Design review of a minibinder against a Eubacteriales GIY-YIG domain-containing protein

Target sequence, possibly one domain of the full protein: MSYNLLIKIIVKIRLGDKMNYVYILKCSDNTLYTGWTTSLEKRIKAHNSGKGAKYTRARLPVEIVYFEEFEDKKDAMKREYAIKQLSRQEKLKLIGSFIEDDAV

Starting binder, 89 residues: EDPLSEVIRDLIRFLRFVRRNQHKARLFRPMRRELRRLKRKHVRRLRRAGFPFYVIVDVIFVFRSIFRMLRRRDFRRLNSLLDFMEANQ

The predicted pose of the binder on its target:
């Protein structure tokens, strides 16, 4: 019940928000997938329902482990490209600091 | 007590404080400082309690969104969020 309320709060925020998100998913084989979206919740549901990218469809379930937010779509797309160029270890460092630090 | 219920309760209490004091610019930095403290408290508690990573990420999303609204002084959106949370608890 408490998690259902948390989800409602997230949906309320997203409905009033015009942000762009770059995200990292951990796949079932522990590989990492990078994408961007205007709605994290809808995109994660699409991945897990088999309506996402071919890569993630073969590796369900997926779990969000990281996001960054941008007002400008171009900035999000640039960041997505930059993250895709990172090594696995560099991506794991991003994920670790995301939980420990309150960097925006 | 359910740790997620406590997150929501603390956020409601925090947002009520923000609404009462939104015209007091001297309190804006303290508001942001308190929100960061609450985030650290609850993320730490959820990790210790063994919550799934995706739940913790969802909590972080809510805190970061509220922080952004505070930074922008978007009190209309902050008050709307509080009204929504109170109506749905």
């Amino acid at each position: 019940m408490s998690y259902n309320l948390l989800i409602k709060i997230i949906v309320k925020i997203r409905l009033g928000d015009k942000m762009n998100y770059v995200y990292i998913l951990k796949c079932s084989d522990n590989t990492l997938y990078t994408g961007w979206t205007t709605s994290l919740e809808k995109r994660i549901k699409a991945h897990n329902s088999g309506k996402g990218a071919k890569y993630t469809r073969a590796r369900l379930p997926v779990e969000i482990v990281y996001f960054e937010e941008f007002e400008d779509k171009k900035d999000a797309m640039k960041r997505e490209y930059a993250i895709k160029q990172l090594s696995r270890q560099e991506k794991l460092k991003l994920i670790g600091s995301f939980i420990e630090d309150d960097a925006v | 007590e359910d740790p997620l219920s406590e997150v929501i309760r603390d956020l409601i209490r925090f947002l009520r404080f923000v609404r009462r004091n939104q015209h007091k610019a001297r309190l804006f930095r303290p508001m942001r400082r308190e929100l960061r403290r609450l985030k650290r408290k609850h993320v730490r508690r959820l990790r210790r309690a063994g919550f799934p990573f995706y739940v913790i990420v969802d909590v972080i999303f809510v805190f970061r969104s509220i922080f952004r609204m505070l930074r922008r002084r978007d009190f209309r959106r902050l008050n709307s969020l509080l009204d929504f949370m109170e109506a749905n608890q």

The site on this GIY-YIG protein combined a hydrophobic face of its N-terminal helix (Tyr3, Ile9, Ile10, Ile13), a strand (Ile64, Val65, Phe67) and a C-terminal helix (Phe98, Ile99). The target's acidic Asp17, Glu69, Glu71 and Asp102 bordered this surface. Helix 3 of the starting binder made most of the contacts, with support from helices 1, 2 and 4. All structures and outcomes here were computed from modelled complexes, not measured. Each variant was made from the current lead and compared with it.

1. Phe28→His, in binder helix 2, was predicted to be harmless. Neither ring made a lasting contact with the target, so the change in polarity probably had little bearing on the interface. The starting design remained the current lead.

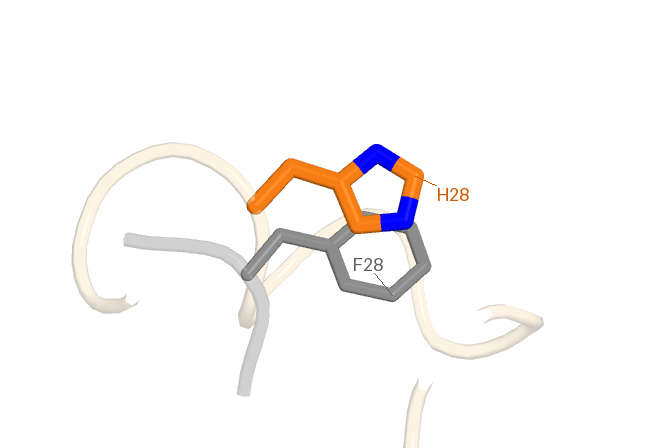
Phe28→His, with the old side chain in gray and the new in orange; target residues, otherwise blue, are too distant to appear. In every panel, a dashed line is a polar contact in that particular model; only those that persist from model to model count as bonds in the text.

2. Met69→Phe, in helix 3, raised predicted affinity and became the current lead. Methionine had rested against target Ile13, and phenylalanine kept that contact while also reaching Asp17. Nearby, binder Arg72 gained a salt bridge to target Asp17, and binder Arg77 shifted its hydrogen bond from the backbone of target Ile13 to that of Gly16. The rigid ring may have filled this edge of the hydrophobic patch better than a flexible chain.

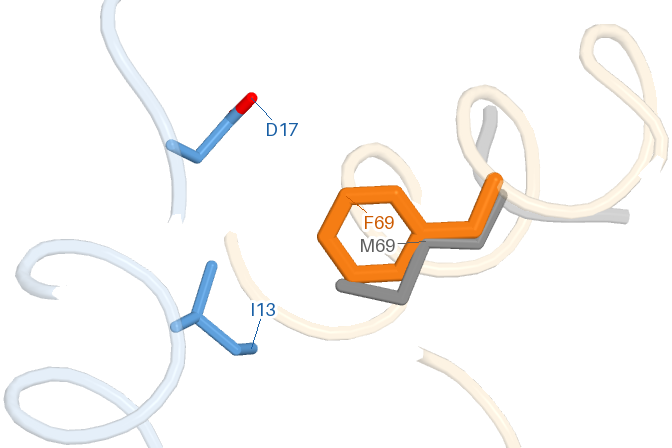
Met69→Phe beside target Ile13 and Asp17.

3. Leu4→Tyr/Phe84→Glu lowered predicted affinity and was set aside. In helix 1, tyrosine added target Ser2 and Leu6 to leucine's contact with Tyr3, but binder Tyr54 and Val55 lost their packing against that same Tyr3. In helix 4, glutamate still touched target Ile9 and Lys12 but no longer Lys8. Either crowding around target Tyr3 or a charge beside Ile9 could have been responsible.

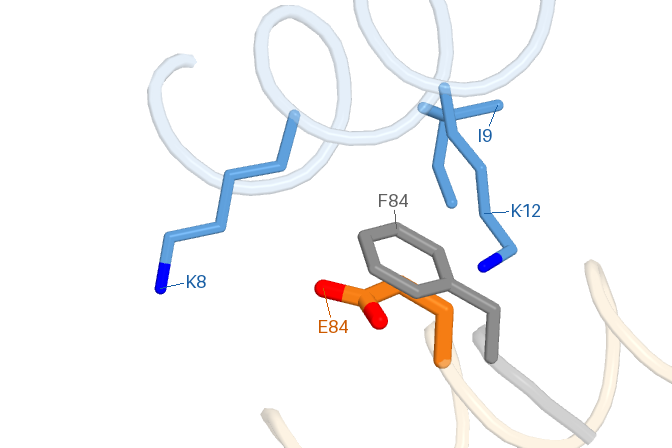
Phe84→Glu with target Lys8, Ile9 and Lys12.

4. Phe61→Trp/Phe84→Leu was predicted to be harmful and was not kept. Binder Phe61, midway along helix 3, had sat among target Ile10, Ile13, Tyr21, Leu40 and Phe67. Tryptophan formed a hydrogen bond to Tyr21 but lost Leu40, while leucine at binder position 84 retained the old ring's partners. The indole may have fitted the pocket poorly, or leucine may have covered its patch less fully.

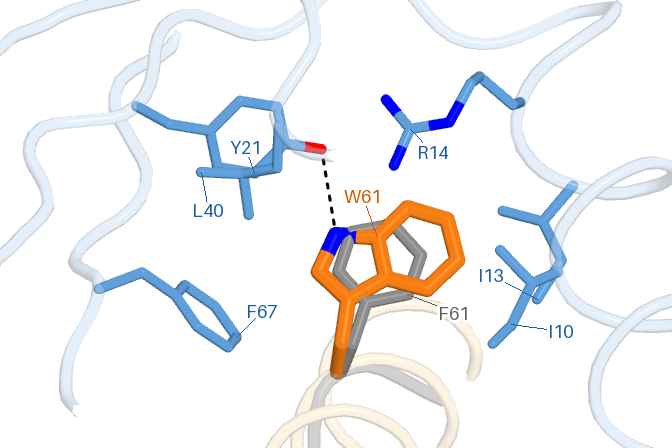
Phe61→Trp among target Ile10, Ile13, Tyr21, Leu40 and Phe67.

5. With Asp58→Leu, in helix 3, predicted affinity was higher, and the substitution was carried forward. Both side chains lay against target Tyr3 and Ile10, but leucine gave up aspartate's hydrogen bond to Tyr3. Backbone hydrogen bonds from binder Phe53 and Tyr54 to target Glu63 also disappeared, while binder Ile8 and Val59 gained contacts with target Ile9 and Leu6, respectively. Stripping water from a carboxylate is costly, and avoiding that cost in nonpolar surroundings probably outweighed the lost bonds.

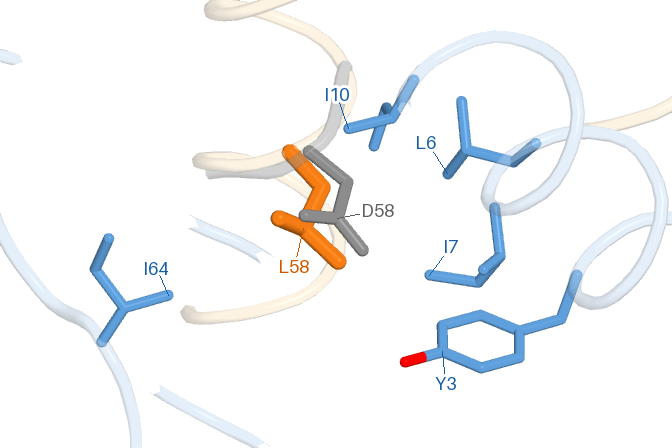
Asp58→Leu near target Tyr3, Leu6, Ile7, Ile10 and Ile64.

6. Arg47→Leu/Phe53→Ile was predicted to be helpful, and both substitutions entered the current lead. Leucine in helix 2 touched target Ile99, as arginine had. Early in helix 3, isoleucine kept target Val65 but lost phenylalanine's reach to Ile95 and Ile99. A nonpolar neighbour may have suited target Ile99 better, but the contacts did not readily explain the gain, and neither substitution was tested alone.

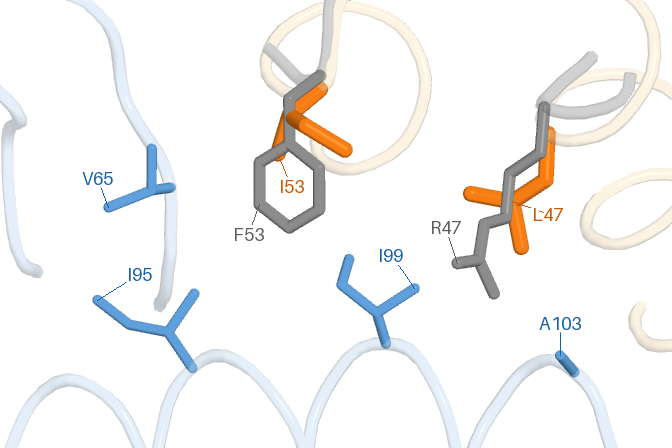
Arg47→Leu/Phe53→Ile with target Val65, Ile95, Ile99 and Ala103.

7. Val7→Ala/Val59→Ala left predicted affinity about the same and was not adopted. Position 7, in binder helix 1, had no stable target contact with either side chain. In helix 3, Val59 had leaned on target Leu6, which alanine only grazed, suggesting that this contact contributed little.

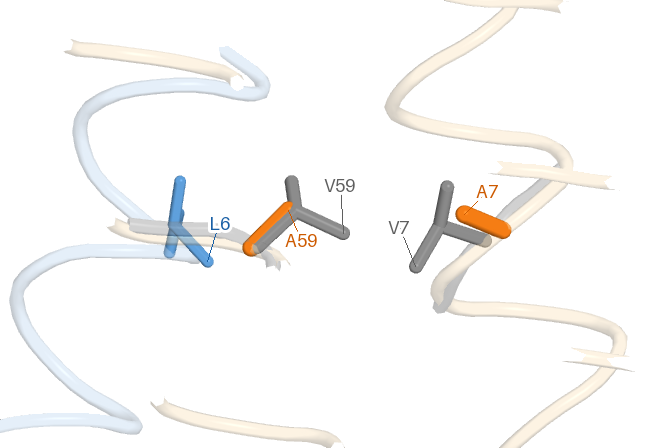
Val7→Ala/Val59→Ala, shown with target Leu6.

8. Val59→Leu/Phe84→Trp gave lower predicted affinity, so the current lead stood. Despite its greater length, leucine made only marginal contact with target Leu6. Tryptophan added target Leu5 to the existing Lys8, Ile9 and Lys12. Elsewhere, binder Leu4, Ser5 and Phe61 lost their respective contacts with target Tyr3, Ser2 and Ile13. Extra bulk at either position may have unsettled the fit along the target's N-terminal helix.

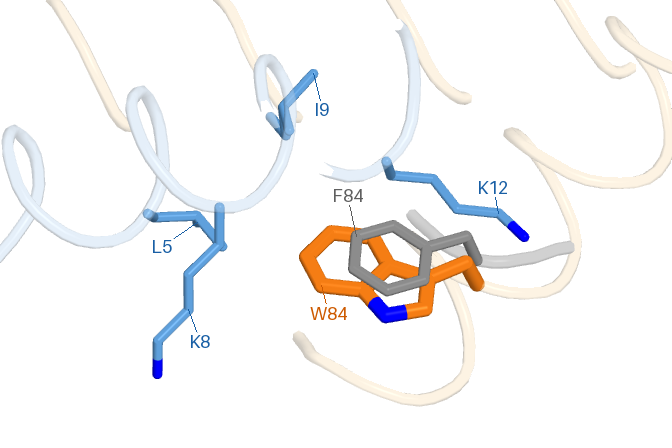
Phe84→Trp alongside target Leu5, Lys8, Ile9 and Lys12.

9. Tyr54→Ile/Phe69→Met, both in helix 3, was predicted to be very harmful and was dropped. Isoleucine kept target Glu63 and Ile64 and regained a backbone hydrogen bond to Glu63, but lost Tyr3. Returning to methionine removed position 69's contact with target Asp17, and binder Arg72 lost its salt bridge there. Undoing variant 2 probably explained part of the decline, and losing the tyrosine ring may have added to it.

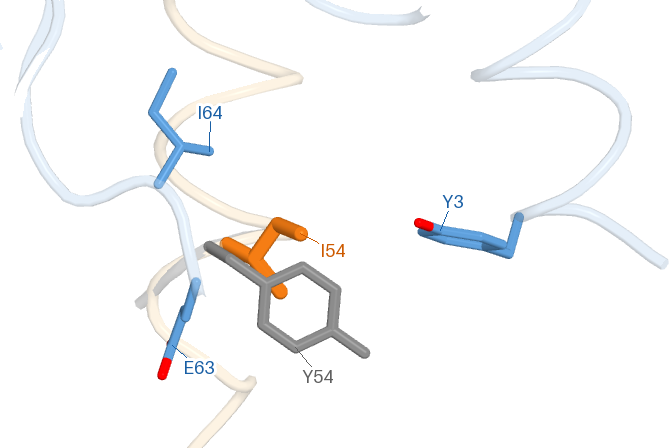
Tyr54→Ile with target Tyr3, Glu63 and Ile64.

10. For Arg40→Lys/Ile60→Ala, predicted affinity was lower, and neither substitution was retained. Arg40, in binder helix 2, had lain along target Ala103 and Val104, whereas lysine merely brushed Asp102. Ile60, in helix 3, had touched target Phe67, Phe98 and Asp102, of which alanine kept only Phe98. Both changes reduced coverage of the target's C-terminal region, and either might have mattered.

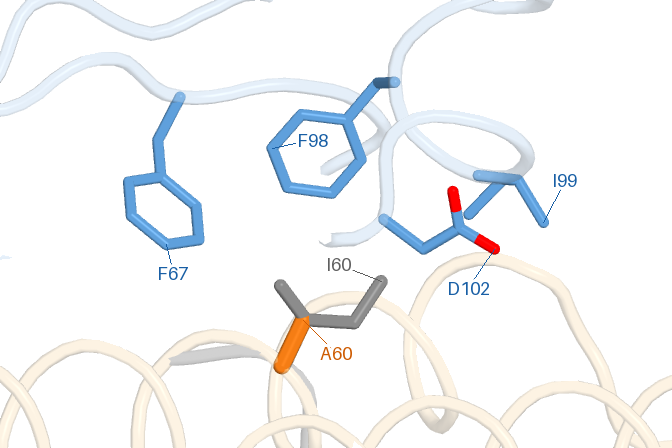
Ile60→Ala near target Phe67, Phe98, Ile99 and Asp102.

11. Val59→Ala on its own was predicted to be harmless, leaving the current lead in place. As in variant 7, shortening the side chain all but removed its contact with target Leu6. This supported the inference that the valine was dispensable, although it sat between two more extensively packed binder residues.

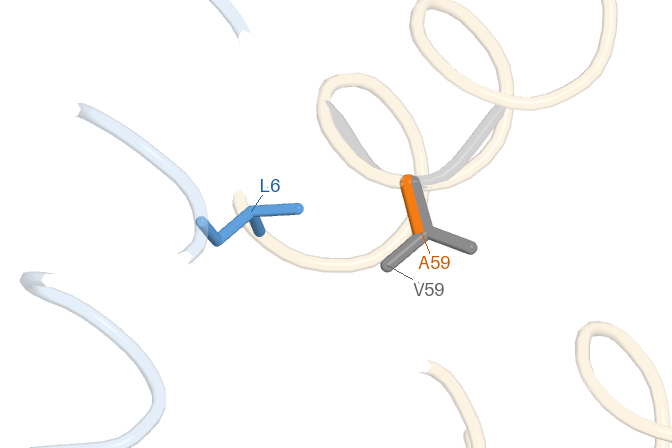
Val59→Ala next to target Leu6.

12. Arg68→Asp, in helix 3, made predicted affinity much lower and was rejected. Arginine had formed salt bridges with target Asp17 and Glu69 and rested against Met19, while aspartate held none of these contacts. The likely cause was the replacement of a long, positive side chain with a short, negative one facing an acidic patch, which would trade attraction for repulsion.

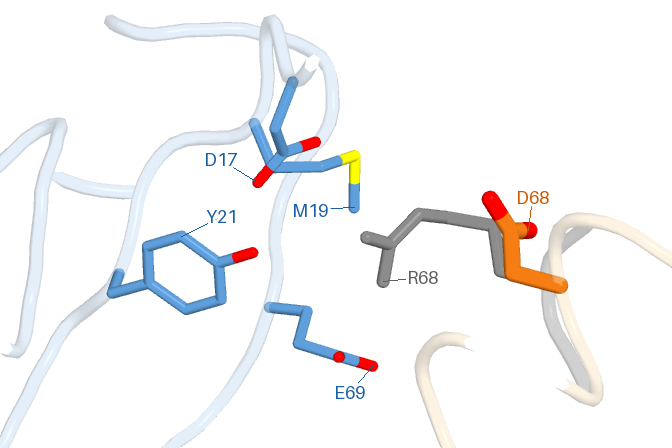
Arg68→Asp with target Asp17, Met19, Tyr21 and Glu69.

13. Pro30→Arg, in helix 2, had no appreciable effect on predicted affinity and was not carried forward. Neither residue engaged the target consistently. Replacing a proline can regularise a helix, but any such effect, like the added charge, apparently mattered little away from the interface.

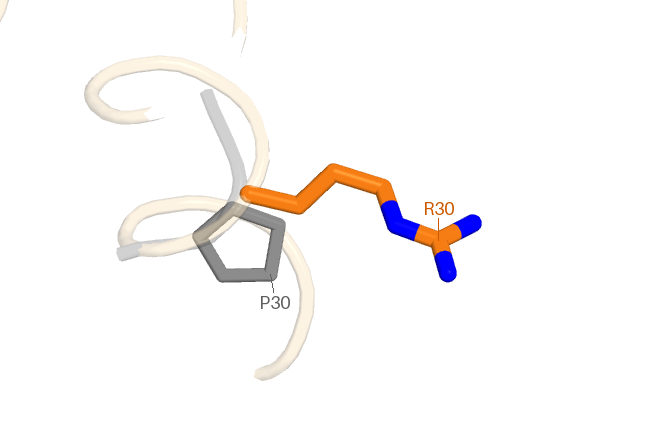
Pro30→Arg, with no target residue near enough to show.

14. After Val57→Leu, in helix 3, predicted affinity was far lower, and valine stayed. It had nestled against target Ile64, Val65, Phe67 and Phe98. Leucine lost target Phe67, and binder Ile60 also came away from target Phe67 and Phe98. Since both side chains are nonpolar, shape was the probable cause: the longer, differently branched leucine may have propped the helix away from a closely fitting surface.

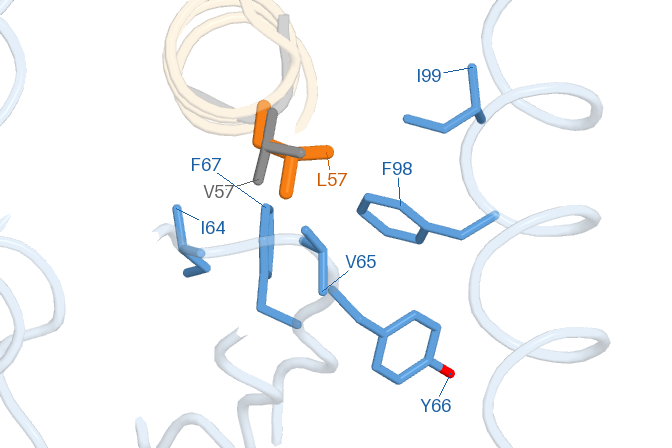
Val57→Leu among target Ile64, Val65, Phe67 and Phe98.

15. Ile53→Lys/Arg72→Asn was predicted to be harmful and was discarded. Lysine kept target Val65 and added Ile99, placing a charged residue beside nonpolar ones. At the other end of helix 3, asparagine lost arginine's salt bridges to target Asp17 and Glu71, and binder Phe69 and Arg77 no longer packed against Asp17. Weaker charge pairing was a plausible cause, though the lysine's share could not be separated.

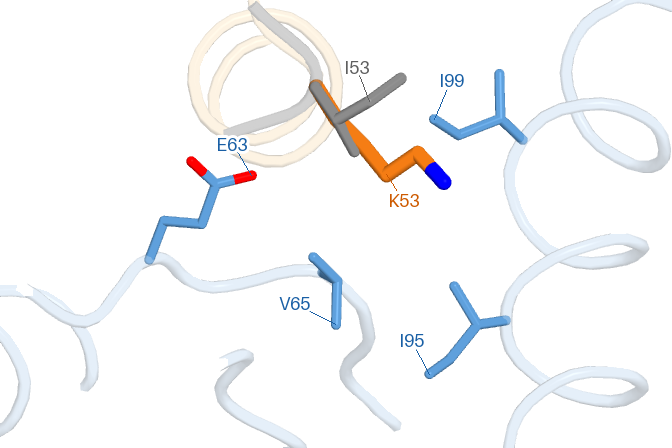
Ile53→Lys near target Glu63, Val65, Ile95 and Ile99.

16. Val62→Met/Arg68→Val sharply lowered predicted affinity, and the current lead was unchanged. Val62, in binder helix 3, had met target Ile9, Ile10 and Ile13, whereas methionine touched Leu6 and Ile9. Valine at position 68 lost all of arginine's contacts, and binder Phe69 and Arg72 also parted from target Asp17. Given variant 12, removing the arginine probably contributed, although methionine may have disturbed the hydrophobic centre as well.

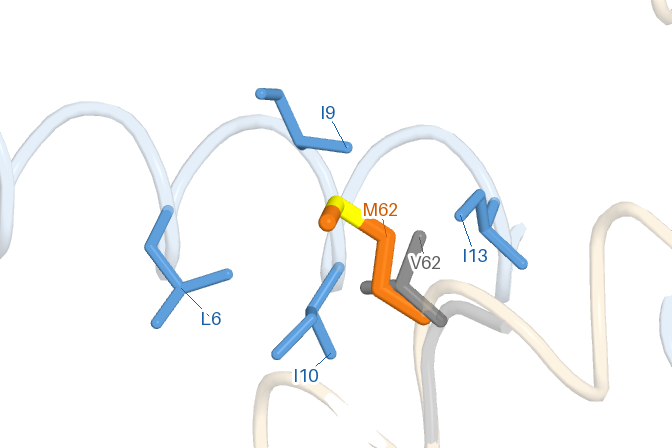
Val62→Met with target Leu6, Ile9, Ile10 and Ile13.

17. Arg64→Lys, in helix 3, was predicted to be harmless but did not displace the current lead. Arginine had lain across target Phe67 and Phe98 and formed a salt bridge with Asp102. Lysine touched target Phe67 and Glu69 instead. That salt bridge therefore seemed expendable, at least while a long, positive side chain remained.

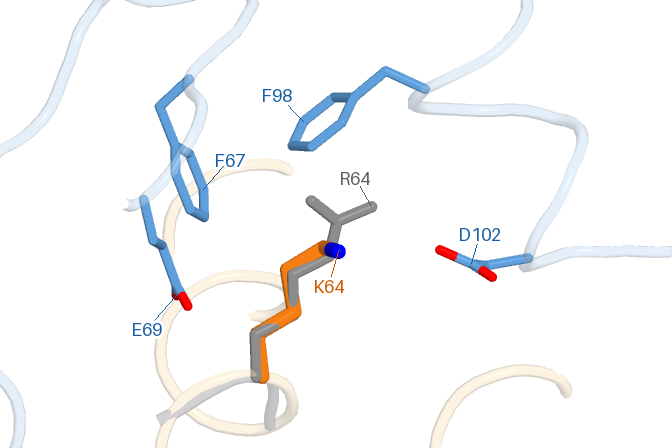
Arg64→Lys beside target Phe67, Glu69, Phe98 and Asp102.

18. Ile53→Trp/Leu58→Trp left predicted affinity essentially level and was not taken up. Binder Trp53 added target Ile95 and Ile99 and a hydrogen bond to the Val65 backbone. Binder Trp58 kept target Tyr3 and Ile10 and extended to Leu40, Glu41, Ile44 and Ile64. However, binder Lys39 and Arg77 lost their respective salt bridges to target Asp102 and Asp17. There appeared to be room for both rings, but those losses may have offset the broader packing.

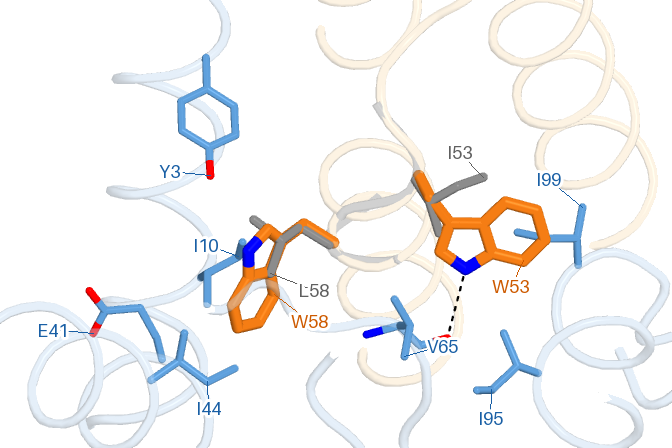
Ile53→Trp/Leu58→Trp with target Tyr3, Ile10, Glu41, Ile44, Val65, Ile95 and Ile99.

The best design overall was variant 6, carrying Arg47→Leu/Phe53→Ile/Asp58→Leu/Met69→Phe. Its predicted affinity was much higher than that of the starting binder, and its interface was modelled with confidence.

Final binder sequence: EDPLSEVIRDLIRFLRFVRRNQHKARLFRPMRRELRRLKRKHVRRLLRAGFPIYVIVLVIFVFRSIFRFLRRRDFRRLNSLLDFMEANQ

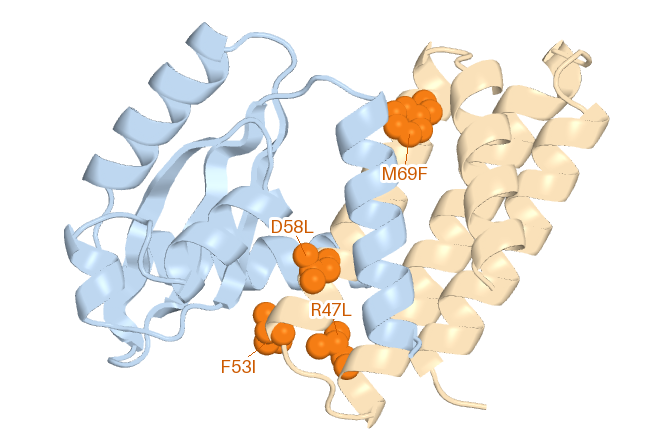
The whole final complex, with the target in pale blue, the binder in pale orange and side chains that differ from the start as orange spheres.

The predictions favored a binder whose helix 3 presented a closely fitted nonpolar face. The clearest preferences, each from a single substitution, were for compact valine over leucine at position 57, leucine over aspartate at 58, and phenylalanine over methionine at 69. Paired substitutions gave less direct support for keeping binder Arg40, Tyr54, Ile60, Phe61 and Val62, and for combining Leu47 with Ile53. Every variant that replaced binder Phe84 had lower predicted affinity, though each also carried another change.

At the target's acidic patch of Asp17, Glu69 and Glu71, the predictions favored long, positive side chains, above all binder Arg68 and probably Arg72. They were largely indifferent to the changes tried at binder positions 7, 28 and 30, to alanine at 59 and to lysine at 64. Extra bulk brought no predicted benefit: tryptophans at 53 and 58 were merely tolerated, and variants that included Trp61, Met62 or Trp84 fared worse. The choices most clearly disfavored were a negative charge at binder position 58 or 68 and even a small enlargement of Val57.